User: The target is large ribosomal subunit protein uL22: MANGHRSQIKRERNAVKDTRPSAKLSYARVSVQKACFVLDAIRGKSLDEALAIVMYNPRYASSIIEKLLKSAAANAENNNGMDPSKLYVEECYANKGPTMKRVHPRAQGRAYRIEKRMSHITVVLNER
The starting nanobody is: EVQLLESGGGEVQPGGSLRLSCAASGFTFSKHAMSWYRQAPGKQREWVSTIFRGGYAAVAESVKGRFTISRDNAKNTLYLQMSSLRAEDTAVYYCAADRSESFFGRYPRDEDNYYWGQGTLVTVKP

Predicted complex (target, then binder):
């Protein structure tokens, strides 16, 4: 049973990778494409500027990403002792989640399938 | 108790200037994003400008280049410097603070989660 050693190495590597303050929302009800549109606008921006972009933009994905930015900032302040005025969006990305398939009844007695795409969204902050 | 008290409103000629102030108490001022909103008679309340904890200022397009938001954390005071005033700027101006201090787990841009002042009237004469 040689797999235990490799599993231990992977766990150790993953632990080191996640020391930066971050926030993640799994199964967000927004497509990867729509999420990435907003994430591209905030990547590399100061926290304040990123917040201004998402708070005063009426897109649905912006409201989701606003919550992530605020959660990551709280993690940075509370867990890492960082100064929120020095924070910037160091990394952000969205991965494809499952597609939720729904069947909706219609007035003609026929149903049709609706596909709802989801994504997993991550925001990573750091001090600059 | 949280209090936001606006002042500095009044009547002004077109092209004139005013400086609004908002004295804040009852919370840790420096930890909050602070905003100005305005409401003209018969209109919906409109966002004007926000200044964030780190000092970044965002401003509505309709007032860009004419209004400047600032804050003095030592005095717990928010400011709005208005210049090149126009008749359409006539409104009651409100100071607002986000109730969430620390970005913990809430939906903080819901306007029901703001503290609001009572407003100060700005009238730009025709």
């Amino acid at each position: 049973m040689a797999n235990g050693h490799r599993s231990q190495i992977k766990r150790e590597r993953n632990a080191v990778k996640d020391t930066r303050p971050s926030a993640k929302l799994s199964y967000a009800r927004v497509s990867v494409q729509k999420a990435c549109f907003v994430l591209d606008a905030i990547r590399g921006k100061s926290l304040d500027e990123a917040l201004a972009i998402v708070m005063y933009n009426p897109r649905y994905a912006s409201s989701i990403i606003e919550k992530l930015l605020k959660s990551a900032a709280a993690n940075a302040e509370n867990n890492n002792g960082m100064d929120p005025s020095k924070l910037y969006v160091e990394e952000c990305y969205a991965n494809k989640g499952p597609t939720m398939k729904r069947v909706h009844p219609r007035a003609q007695g026929r149903a049709y399938r609706i596909e709802k795409r989801m994504s997993h969204i991550t925001v990573v902050l750091n001090e600059r | 108790e949280v209090q936001l008290l606006e002042s500095g409103g009044g009547e002004v000629q077109p092209g004139g200037s005013l400086r609004l102030s908002c004295a804040a108490s009852g919370f840790t001022f420096s930890k909050h994003a602070m905003s100005w909103y305005r409401q003209a008679p018969g209109k919906q309340r409109e966002w004007v400008s926000t200044i964030f904890r780190g000092g970044y200022a965002a401003v509505a397009e309709s007032v860009k280049g004419r209004f400047t938001i600032s804050r003095d954390n030592a005095k717990n005071t928010l400011y709005l410097q208005m210049s090149s005033l126009r008749a359409e700027d006539t409104a009651v101006y409100y100071c607002a603070a986000d109730r969430s201090e620390s970005f913990f787990g809430r939906y903080p841009r819901d306007e029901d989660n703001y503290y609001w002042g009572q407003g100060t009237l700005v009238t730009v004469k025709p």
Where do they meet?

Advisor: CDR2, CDR3 and framework W47 face a mostly helical surface, including target D48 to Y56, K67 to E77, and P84. Numbering is sequential along each chain, and both have a Y56. All structures and binding effects here come from computation rather than measurement.

User: Binder F52 rests against target D48, L51, A52 and M55, and binder F103 against target K70. What do F52->W and F103->L do?

Advisor: They are expected to hurt badly, so the start remains the current lead. The variant cannot be placed reliably; tryptophan may be too bulky here, though either change could be responsible.

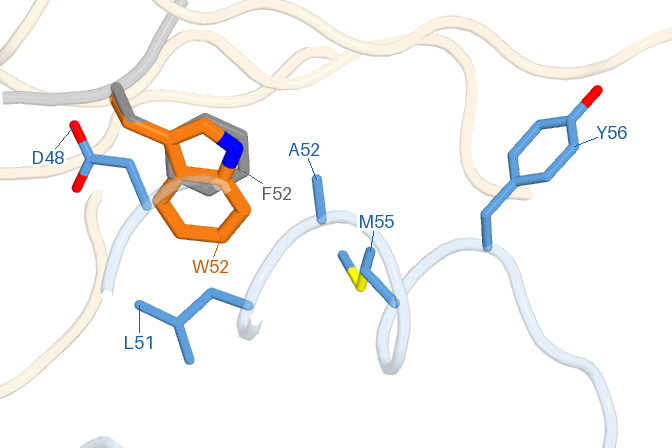
F52->W, with the old side chain gray, the new one orange, and target D48, L51, A52, M55 and Y56 blue. In every panel, a dashed line is a polar contact in that particular model; only those that persist from model to model count as bonds in the text.

User: The backbone of binder G54 hydrogen-bonds to target D48. How about G54->N with F103->Y?

Advisor: This is expected to be a much weaker binder. Its position is uncertain, but losing glycine's flexibility could strain CDR2.

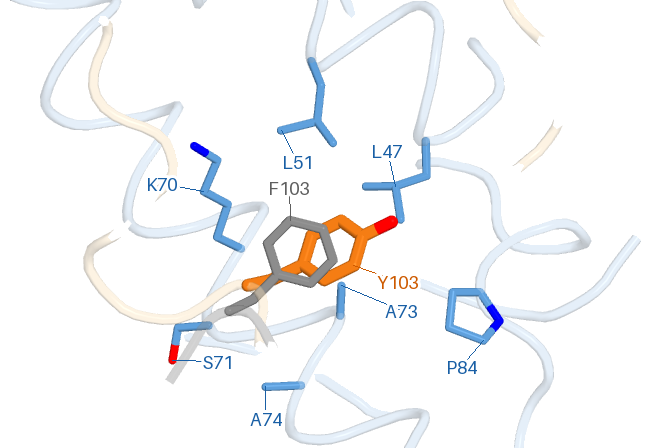
F103->Y near target L47, K70, A74 and P84.

User: And Y107->F with D112->Y? Binder Y107 touches target K67, while D112 has no lasting partner.

Advisor: The pair is expected to hurt. With no dependable model of the complex, contacts cannot say why.

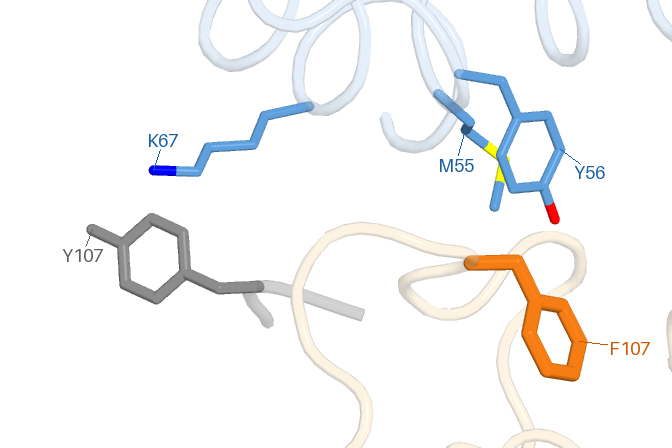
Y107->F beside target M55, Y56 and K67.

User: What about G54->R and F103->D, at the contacts with target D48 and K70?

Advisor: A far weaker binder is expected, with no clear placement. The charges look complementary, but may not repay the loss of a flexible backbone and an aromatic ring.

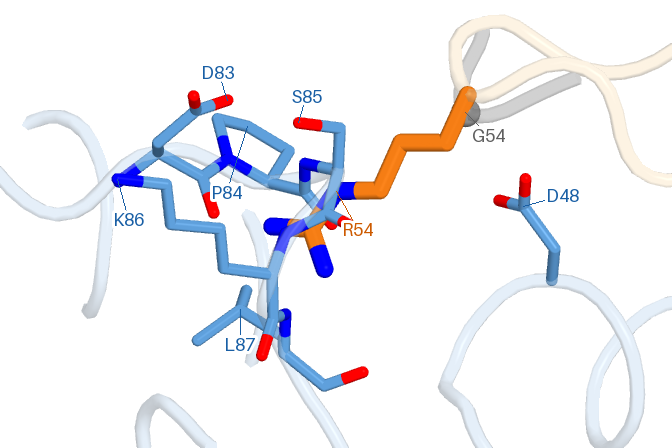
G54->R near target D48, D83, P84 and S85.

User: Binder Y56 lies over target D48, E49 and A52, and binder F104 meets target A74. What of Y56->K with F104->T?

Advisor: These are expected to hurt greatly. No trustworthy arrangement emerges, perhaps because both aromatic surfaces are gone.

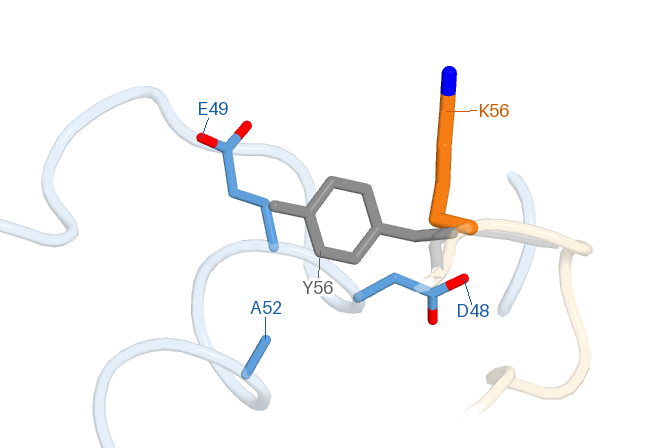
Y56->K beside target D48, E49 and A52.

User: Suppose F104->W and Y107->Q replace the residues touching target A74 and K67?

Advisor: That variant is expected to be a stronger binder and becomes the current lead. W104 nestles among target L47, L51, A73 and P84 and hydrogen-bonds to D48, while binder Q107 meets target E66 and K67. Tryptophan's broad ring and NH donor plausibly suit a nonpolar patch with an acidic edge, although the changes are not separated.

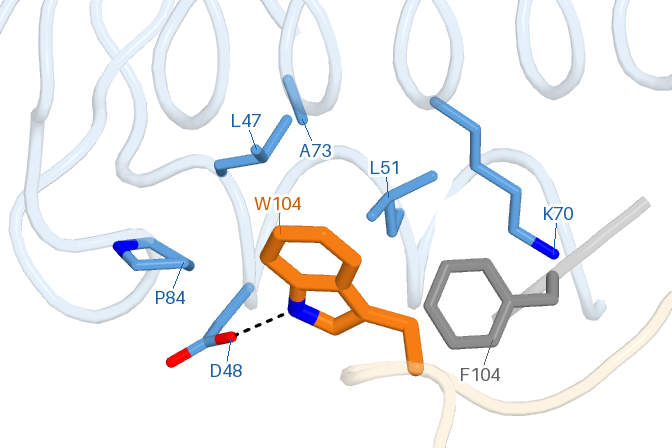
F104->W among target L47, D48, L51, A73 and P84.

User: What if W104->F replaces that tryptophan, with Y56->F over target D48, E49 and A52?

Advisor: Together they are expected to hurt severely. Binder F56 keeps those neighbors, but F104 touches only target K70. Leaving the nonpolar patch and losing the bond to target D48 probably matter, as might the missing tyrosine hydroxyl.

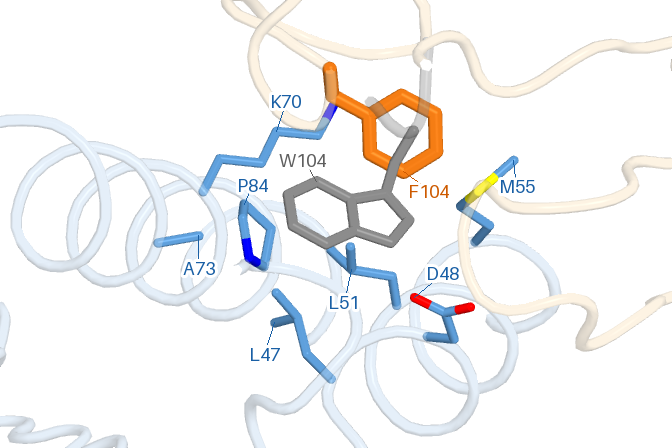
W104->F with target L47, D48, L51, K70 and P84.

User: Binder R106 grazes target K70. Binder R109 touches target M55, hydrogen-bonds to its backbone, forms a salt bridge with E66 and sits near K70. How do R106->T and R109->E fare?

Advisor: They are expected to help, and both join the current lead. T106 brushes target M55, E66 and K70, E109 has no steady partner, and binder Q107 leaves target K67. Less positive charge near target K70 may outweigh the lost contacts.

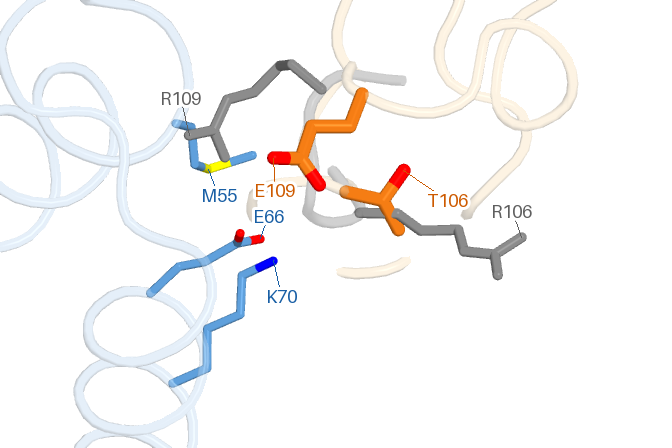
R109->E and R106->T near target M55, E66 and K70.

User: Binder S35 skims target Y56, and the binder's own Y56 now covers target D48 and E49. What follows from S35->W and Y56->H?

Advisor: The result is expected to be a much weaker binder. Its placement is unresolved; tryptophan might crowd the interface, while histidine offers a smaller ring.

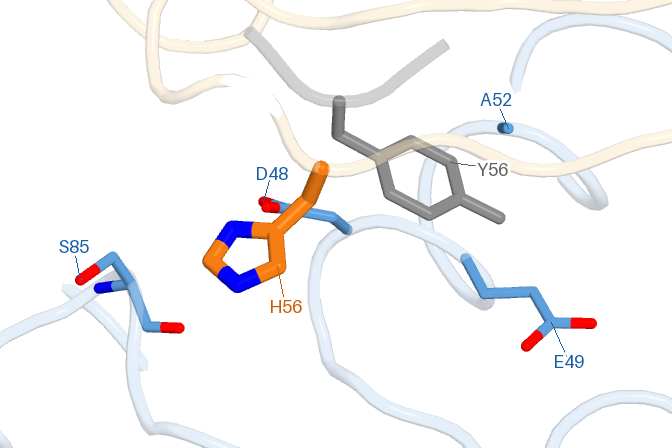
Y56->H near target D48, E49, A52 and S85.

User: Binder T50 contacts target Y56, and binder Q107 just reaches target S63 and E66. What about T50->I with Q107->G?

Advisor: A stronger binder is expected, making this the current lead. I50 stays against target Y56, G107 grazes target M55 and Y56, and binder Y114 gains a hydrogen bond to target Y56. Isoleucine may suit that ring better, and glycine may let CDR3 settle closer.

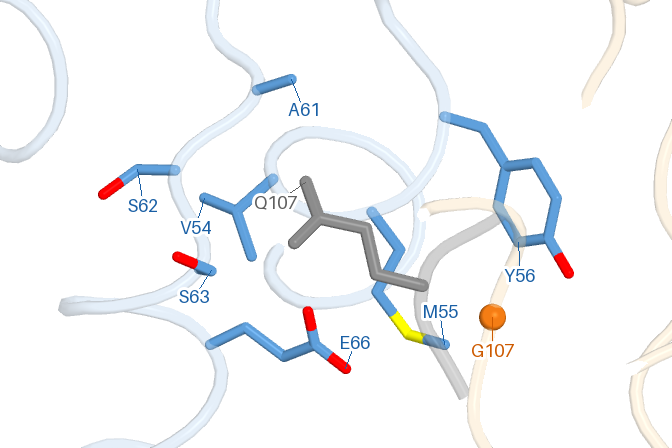
Q107->G near target M55, Y56, S63 and E66.

User: And Y114->F at that hydrogen bond, with D98->P at a position without steady target contact?

Advisor: They are expected to hurt substantially. Neither new residue holds the target, and the nanobody shifts. Binder R53 and G107 gain contacts, but W104 loses its bond to target D48, F52 leaves target Y56, and F103 leaves target P84. The missing hydroxyl or a proline-stiffened loop could be responsible.

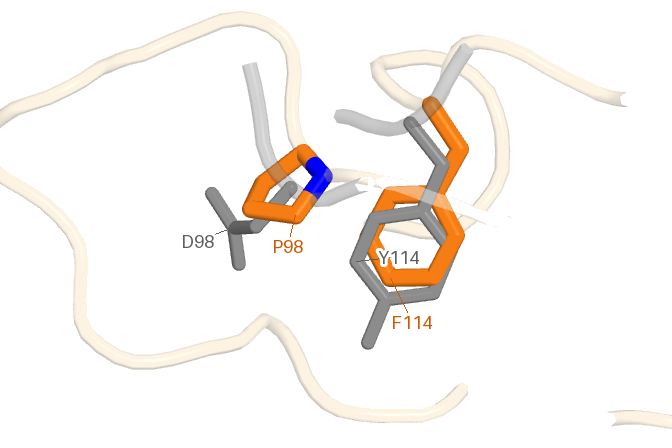
Y114->F and D98->P, with no target residue near enough to draw.

User: Binder F52 now spans target D48, L51, A52, M55 and Y56. How about F52->L, plus Y56->F over target D48, E49 and A52?

Advisor: This is expected to be a far weaker binder. L52 reaches only target D48, while binder F56 keeps its neighbors and Y114 loses its hydrogen bond. Leucine seems unable to cover the helix as the ring does.

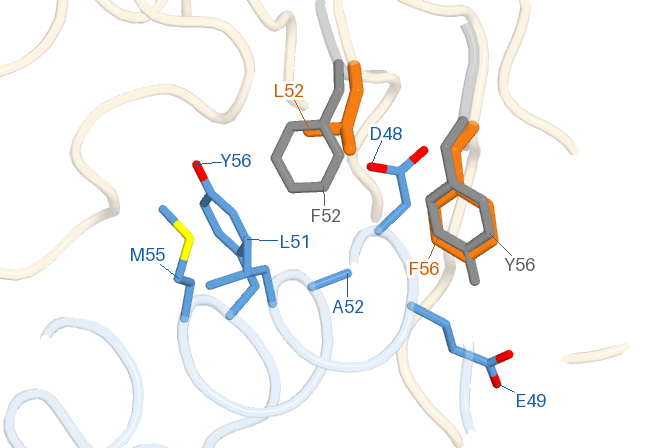
Y56->F and F52->L against target D48, E49, L51, A52 and M55.

User: Binder I50 leans on target Y56, and binder A58 lightly meets target A52. What do I50->W and A58->D do?

Advisor: They are expected to hurt a great deal. W50 touches target A52 and Y56, and D58 has no stable partner. The contacts do not explain the drop.

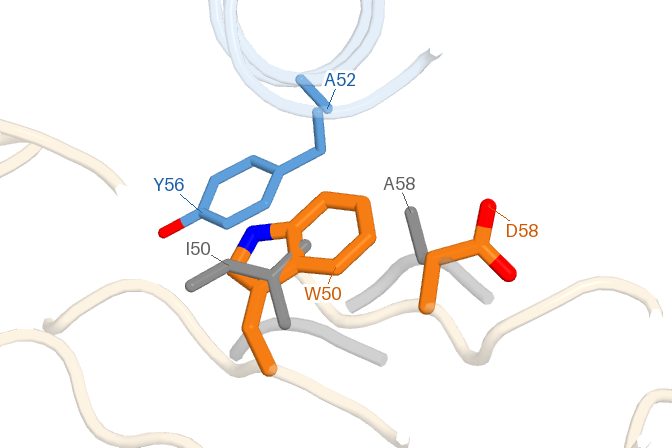
I50->W and A58->D beside target A52 and Y56.

User: The backbone of binder G105 hydrogen-bonds to target K70. What about G105->D, with F52->D at the contact spanning target D48 to Y56?

Advisor: A much weaker binder is expected, with no reliable fit. Aspartate at 52 probably suits neither the nonpolar surface nor target D48, and replacing glycine may distort CDR3.

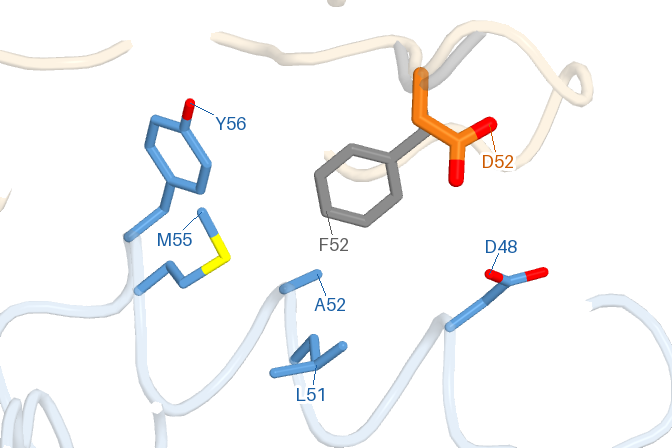
F52->D beside target D48, L51, A52, M55 and Y56.

User: Consider I50->T, against target Y56, with W104->Y, at the patch around target L47 and D48.

Advisor: The combination is expected to hurt. T50 hydrogen-bonds to target Y56, and Y104 to target E77 and the A73 backbone. However, Y104 misses target L51 and D48, and binder Y114 loses its bond. The new polar contacts apparently fail to compensate.

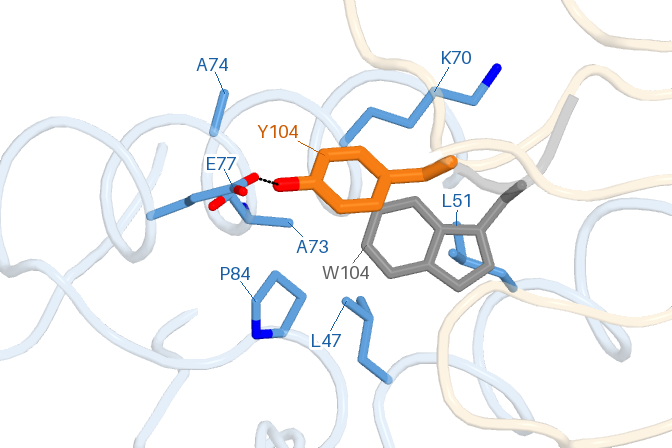
W104->Y among target L47, K70, A73, E77 and P84.

User: And W104->Y paired instead with Y56->F, over target D48, E49 and A52?

Advisor: That is expected to be a weaker binder. Y104 keeps target L47, L51 and the D48 hydrogen bond but misses A73 and P84, while binder F56 loses target A52. Tyrosine may be too small to span tryptophan's patch.

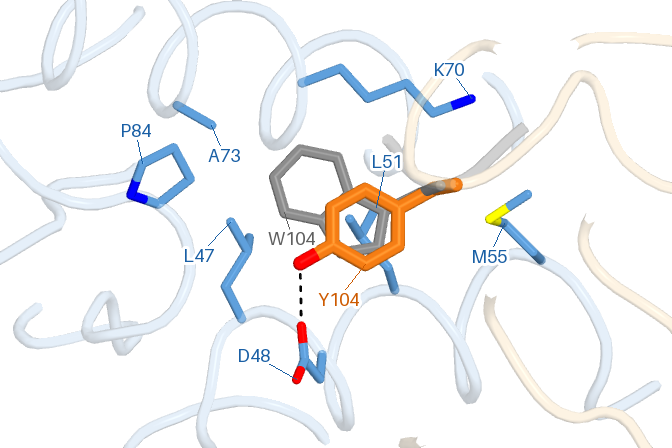
W104->Y with target L47, D48, L51, A73 and P84.

User: What if F52->E and Y56->E replace both rings lying over target D48 and A52?

Advisor: They are expected to hurt heavily. No convincing complex emerges, plausibly because target D48 and E49 repel the added acids and the aromatic packing is gone.

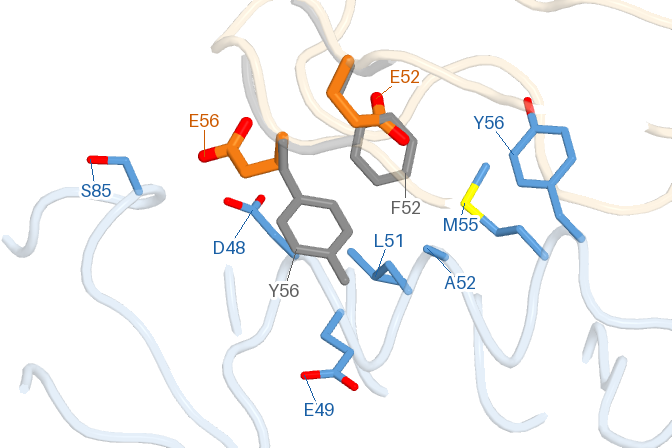
F52->E and Y56->E near target D48, E49, L51 and A52.

User: How about I50->M and F52->P, where both old residues touch target Y56?

Advisor: The variant is expected to be a far weaker binder, and its placement is doubtful. Proline removes the aromatic ring and may bend CDR2; methionine's share is unknown.

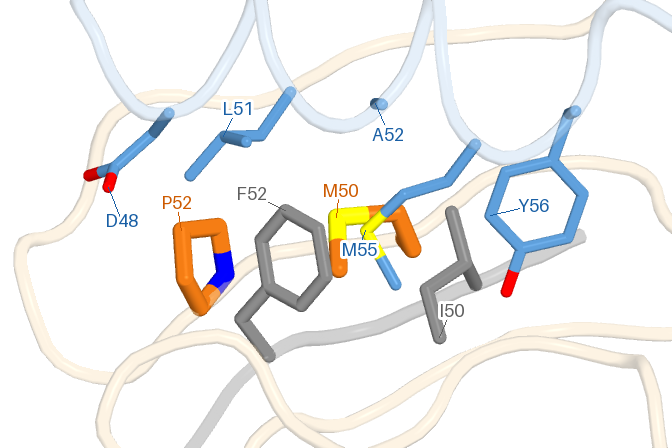
F52->P and I50->M beside target L51, A52, M55 and Y56.

User: Which design comes out best overall?

Advisor: The current lead, carrying T50->I, F104->W, R106->T, Y107->G and R109->E, is expected to be a much stronger binder than the start, with a confidently modelled interface.
Its sequence is: EVQLLESGGGEVQPGGSLRLSCAASGFTFSKHAMSWYRQAPGKQREWVSIIFRGGYAAVAESVKGRFTISRDNAKNTLYLQMSSLRAEDTAVYYCAADRSESFWGTGPEDEDNYYWGQGTLVTVKP

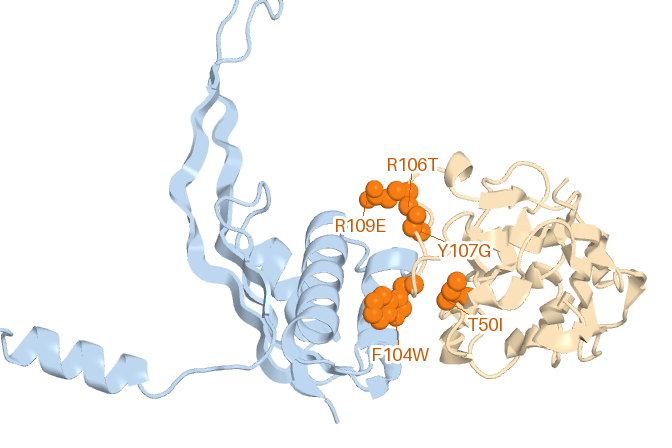
The whole complex, with the target pale blue, the binder pale orange, and side chains differing from the start as orange spheres.

User: What does this target want from a binder?

Advisor: The predictions favor aromatic rings against its helices: binder F52 over target L51, A52 and M55, binder Y56 over target D48 and E49, and binder W104 spanning target L47, L51, A73 and P84 while bonding to D48. Binder F103 adds contact with target P84 and S85.

Around target Y56, they favor nonpolar packing from binder W47, I50 and P108, plus a hydrogen bond from Y114. In CDR3 they favor glycine at 105, whose backbone bonds to target K70, glycine at 107, and less positive charge near that lysine.

Since the changes come in pairs, individual roles remain inferences. Still, the predictions argue against acids at binder 52 and 56, smaller residues at 52 and 104, excess bulk at 50, and trading nonpolar coverage for extra hydrogen bonds.